Student: The target is a glutaredoxin family protein from Actinomycetes: MANDEIEFYWRPGCPFCMMLEAQLDATNLPVRKINIWETDGAADRVKAAADGNETVPTVFVGERSLVNPSMTELMDAVRAEAPQLLDN

The starting minibinder is: SKDEREMRANVDNMSRAYMRRNLRASKKAVADLENGDPSDALLSARQKRKFHRYFQKQVEYFEMRLAQ

Predicted complex (target, then binder):
Amino acid sequence: MANDEIEFYWRPGCPFCMMLEAQLDATNLPVRKINIWETDGAADRVKAAADGNETVPTVFVGERSLVNPSMTELMDAVRAEAPQLLDN
Amino acid sequence: SKDEREMRANVDNMSRAYMRRNLRASKKAVADLENGDPSDALLSARQKRKFHRYFQKQVEYFEMRLAQ
């Protein structure tokens, strides 16, 4: 499961989330989008990755977490950690 | 309104440290959009203007909040 999709954690009203989502939507990457206000445990998973903060967007690629990444950083992580996602 | 509810929720969750981190990130986003970061090729010109405006408003908001 961890290598089948990029997991994109977001919340309503977050401009960083909106921008990264728009960039992801322009690609063919498989993305699972998780609204941390609506999914049990999602905020806690973000806090664990972001030094105790509910910092969104937070993205998981394979076993790697990225807190508020640029699209360039996200693509570098995909190439390094889950290159099979580029085959979609 | 939904926009007002979302704004209040953001305020309720923010410490001054969180606001400073978001201010820095917002300023970087504005700079990247103005300087033509390569990943911006994934955004239309209209989307770039939309996000540029959003992040500029974020900078203004957090500067105002941190001045209080």

Tutor: All structures and outcomes here come from computation, not from experimental measurement.

Student: What does E6Q do in the binder?

Tutor: Computed binding is essentially unchanged, so the start remains the incumbent, our best design so far. Neither glutamate nor glutamine at this position in helix 1 keeps steady contact with the target.

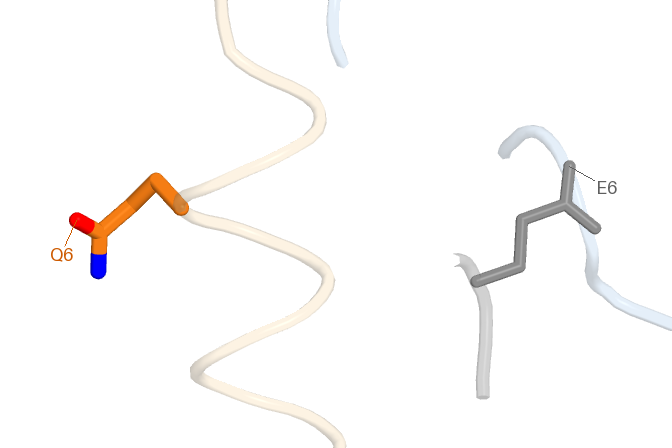
E6Q, with the old binder overlaid on the new pose, the old side chain gray and the new orange; target residues, blue in other close-ups, are too distant to appear. Dashes in these pictures mark polar contacts in a single prediction; the discussion ignores those that don't recur across predictions.

Student: And Q58R, in helix 3?

Tutor: It comes out behind in the prediction. Both side chains only graze the target's P15 and F16, so the contacts don't explain the drop, though a charge may be unwelcome beside these nonpolar residues.

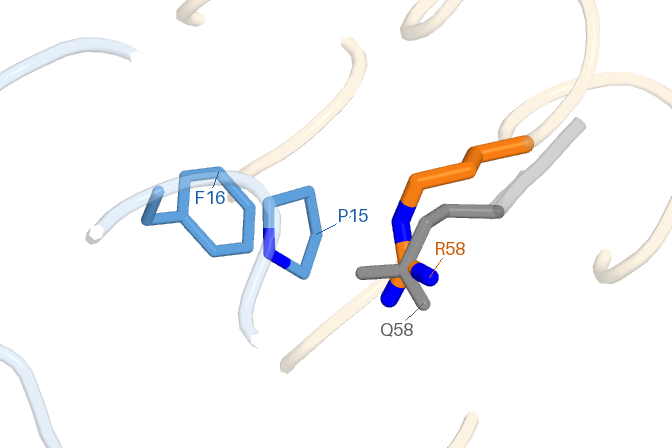
Q58R beside target P15 and F16.

Student: What about D40S, in the binder's loop?

Tutor: The calculation finds little difference, and D40 stays. Serine brushes the target's Q23 just as aspartate does, so removing the charge alone seems to achieve little.

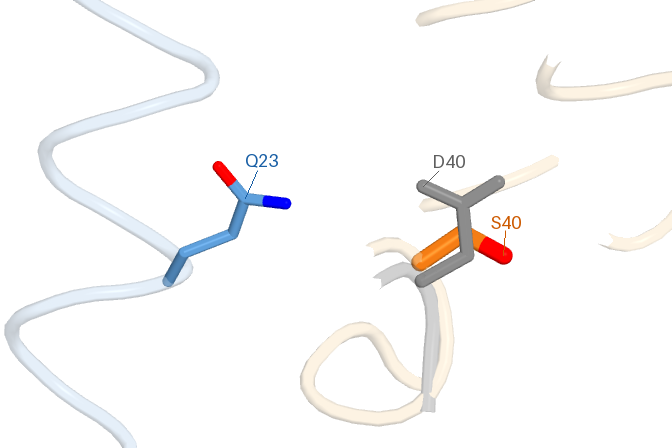
D40S with target Q23.

Student: How does F55D fare?

Tutor: It is expected to be a far weaker binder. In helix 3, F55 rests against the target's P15, F16 and M19, whereas the mutant cannot be placed reliably. Aspartate probably fails to cover this hydrophobic patch and is costly to bury.

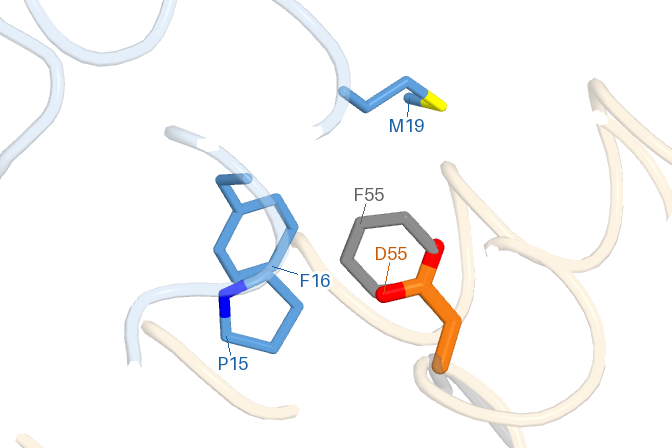
F55D overlaid on the earlier design's pose, with target P15, F16 and M19.

Student: Suppose we combine E6L+D40F+F55I?

Tutor: Computed binding goes down sharply, and no dependable binding mode emerges. Isoleucine is hydrophobic but may not replace the ring's broad contact with target P15, F16 and M19. With three simultaneous mutations, that remains a suspicion.

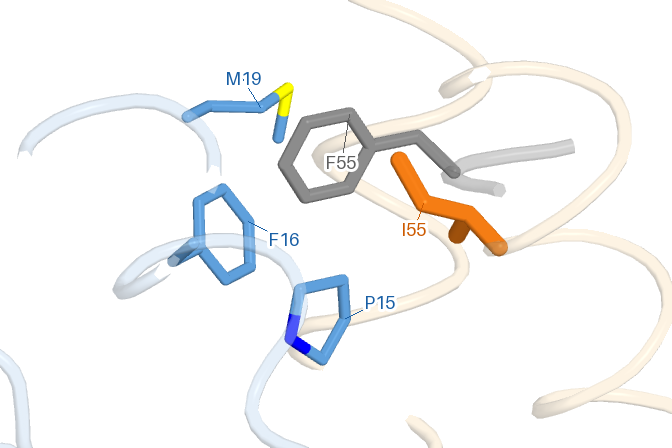
F55I with target P15, F16 and M19.

Student: What happens with L42K?

Tutor: The calculation disfavors it. This loop leucine lies against the target's Q23, A26, T27 and M71, and with lysine the binder's placement becomes uncertain. A charged tip presumably suits that partly nonpolar surface poorly.

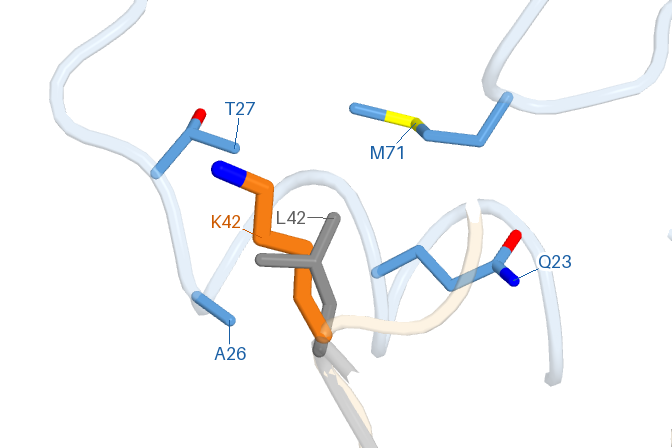
L42K with target Q23, A26, T27 and M71.

Student: And E6D+L42F+F55D?

Tutor: That mutant comes out far behind in the prediction, with no trustworthy arrangement on the target. F55D alone is enough for such a loss, so we learn little about E6D or whether a ring fits at binder position 42.

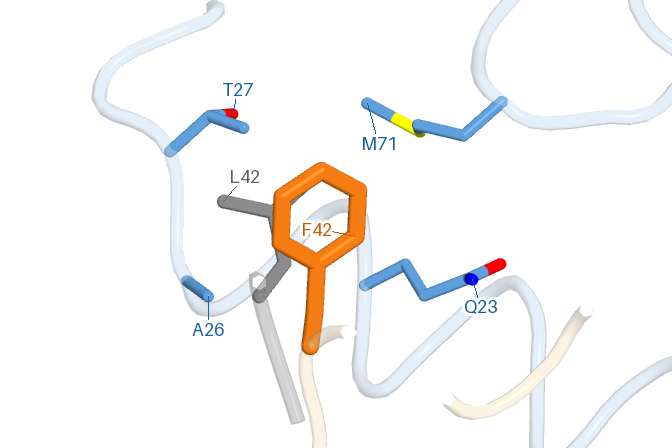
L42F with target Q23, A26, T27 and M71.

Student: What does D40L do?

Tutor: Computed binding goes up greatly, and this mutant becomes the incumbent. Where aspartate only skims the target's Q23, leucine settles against its M19. The loop gives up some contacts: binder S39 no longer packs against target M71, nor binder L42 against target A26 and T27. Since serine made no real difference, the gain likely comes from covering methionine with a hydrophobic side chain rather than from losing the charge.

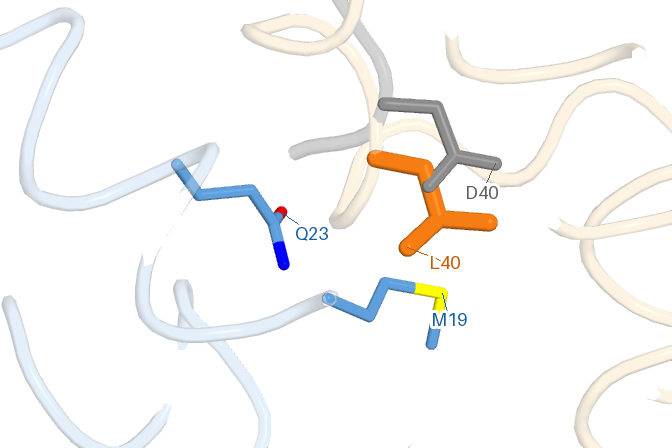
D40L with target M19 and Q23.

Student: With L40 in place, how about F51I?

Tutor: It is computed to be strongly unfavorable. F51, in helix 3, spans the target's M18, M19 and A22, but isoleucine misses A22. The binder also shifts, its L42 losing target Q23 and M71, and its L43 losing target M19. The ring's reach may help keep the loop seated.

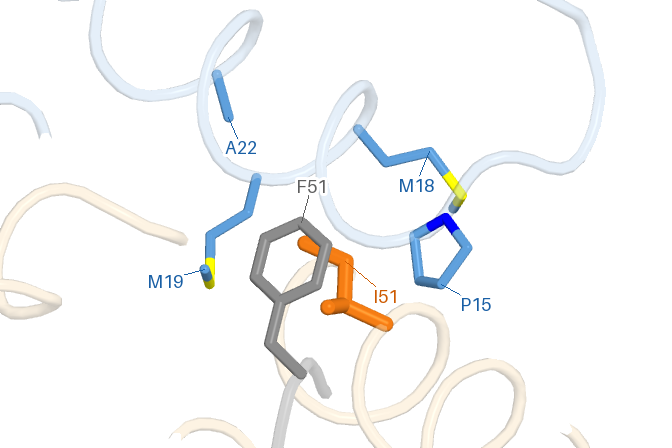
F51I with target P15, M18, M19 and A22.

Student: And Y18Q, in helix 2?

Tutor: It comes out about level in the prediction and isn't kept. Tyrosine's glancing contact with target R11 disappears, while binder N10 gains a hydrogen bond to the backbone of target G13. The tyrosine appears dispensable.

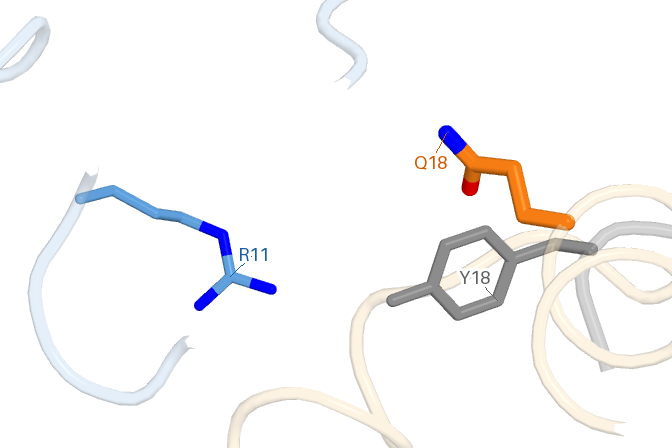
Y18Q with target R11.

Student: What about L40Y?

Tutor: This is expected to be a weaker binder than the incumbent. Tyrosine still meets the target's M19, and binder A29 gains contact with target F16, so the contacts offer no clear cause. Perhaps leucine's smaller, wholly nonpolar shape fits better.

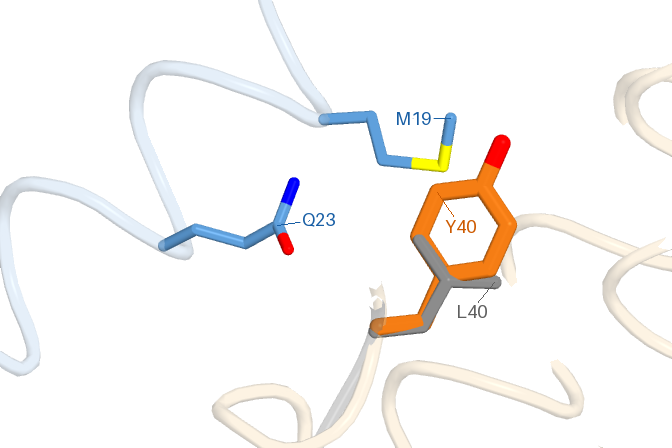
L40Y with target M19 and Q23.

Student: How does L40G+L43A+F51Y compare?

Tutor: It is heavily disfavored by the calculation, which cannot settle on a placement. All three original side chains touch the target's M19. Shortening both leucines and adding a hydroxyl to the ring plausibly dismantles that hydrophobic cluster, although the effects can't be separated.

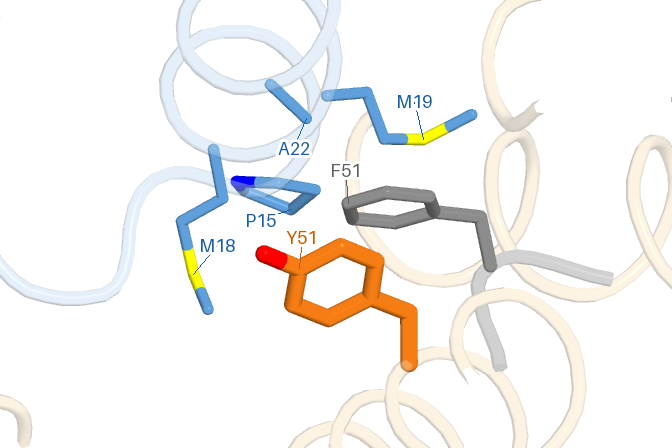
F51Y with target P15, M18, M19 and A22.

Student: And S39V+F51L+Y54M?

Tutor: Computed binding goes down. The backbone of binder V39 hydrogen-bonds to target Q23, M54 keeps tyrosine's contacts with target P15 and M18, and helix 1 picks up target R11 and P12. However, binder L51 misses target A22, and the loop loses the same packing as with F51I. That resemblance points toward F51L without isolating it.

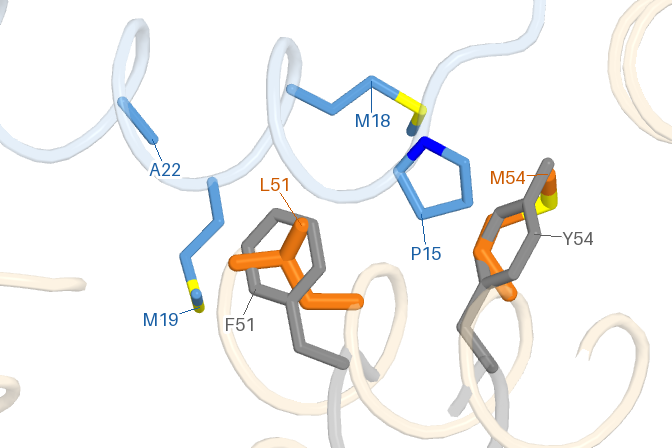
F51L+Y54M with target P15, M18, M19 and A22.

Student: What comes of L40Q+F55W+Q58V?

Tutor: It falls far behind in the prediction. Yet each position keeps its target partners: M19 for Q40, P15 for V58, and P15, F16 and M19 for W55. New contacts even form with target R11, P12 and G13, so the loss is unexplained. Glutamine's polarity or tryptophan's bulk could be responsible.

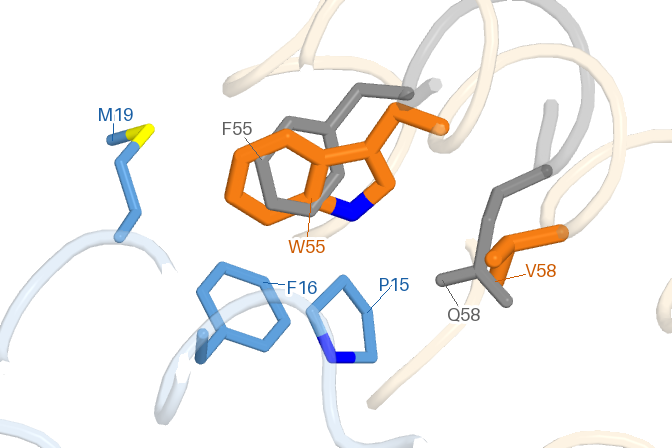
F55W+Q58V with target P15, F16 and M19.

Student: What about Y54L, in helix 3?

Tutor: The calculation favors it, and it joins L40 in the incumbent. Leucine keeps the target's P15 but lets go of its M18. Meanwhile, binder N10 hydrogen-bonds to target R11 and the backbone of target G13, also nestling against that glycine. A smaller side chain at 54 may let helix 1 approach this target loop.

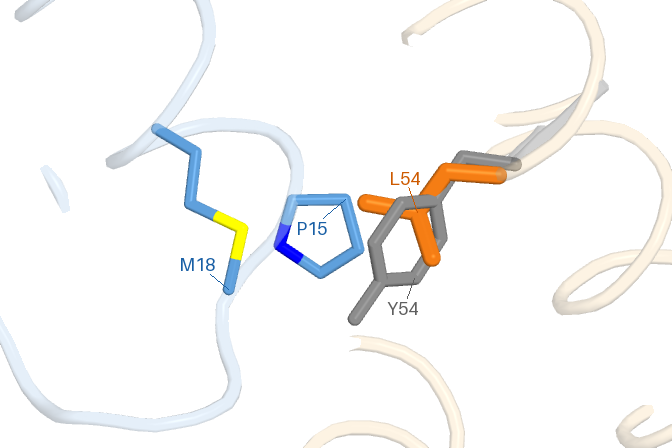
Y54L with target P15 and M18.

Student: And E6A+N13R+Y18T?

Tutor: That mutant comes out ahead in the prediction, and all three mutations are kept. In helix 1, N13 has no lasting partner, whereas R13 lies against the target's W37, and arginine often pairs well with aromatic rings. Binder A6 still grazes target G13 but no longer P12, and T18 loses tyrosine's faint contacts with target R11, E54, T55 and V56. The arginine contact is a plausible contributor, but no mutant tests it alone.

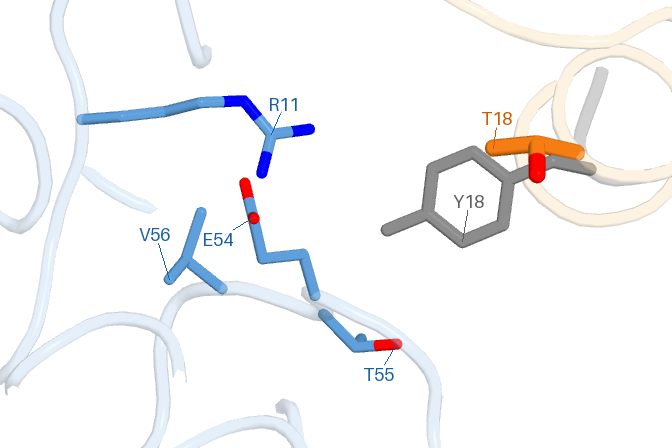
Y18T with target R11, E54, T55 and V56.

Student: Which design is best overall?

Tutor: The one carrying E6A+N13R+Y18T+D40L+Y54L, which has a confidently modelled interface and is expected to be a far stronger binder than the start: SKDERAMRANVDRMSRATMRRNLRASKKAVADLENGDPSLALLSARQKRKFHRLFQKQVEYFEMRLAQ

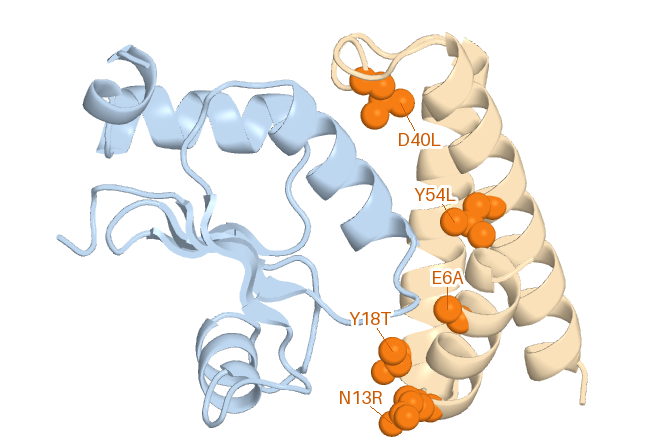
The whole final complex, with the target pale blue, the binder pale orange and side chains that differ from the start as orange spheres.

Student: So what does this target want from a binder?

Tutor: The predictions favor hydrophobic cover for the target's helical P15, F16, M18, M19 and A22. On the binder, that means phenylalanine at 51 and 55 and leucine rather than tyrosine at 40 and 54. Loop leucines 42 and 43 extend the cover to target Q23, with L42 also reaching target M71. Polar side chains suit the target's loops, where binder N10 meets R11 and G13, and binder R13 meets W37.

The predictions argue against aspartate at binder position 55, lysine at 42, arginine at 58 and isoleucine at 51. Combinations that replace either phenylalanine also fare poorly, even when they add contacts elsewhere.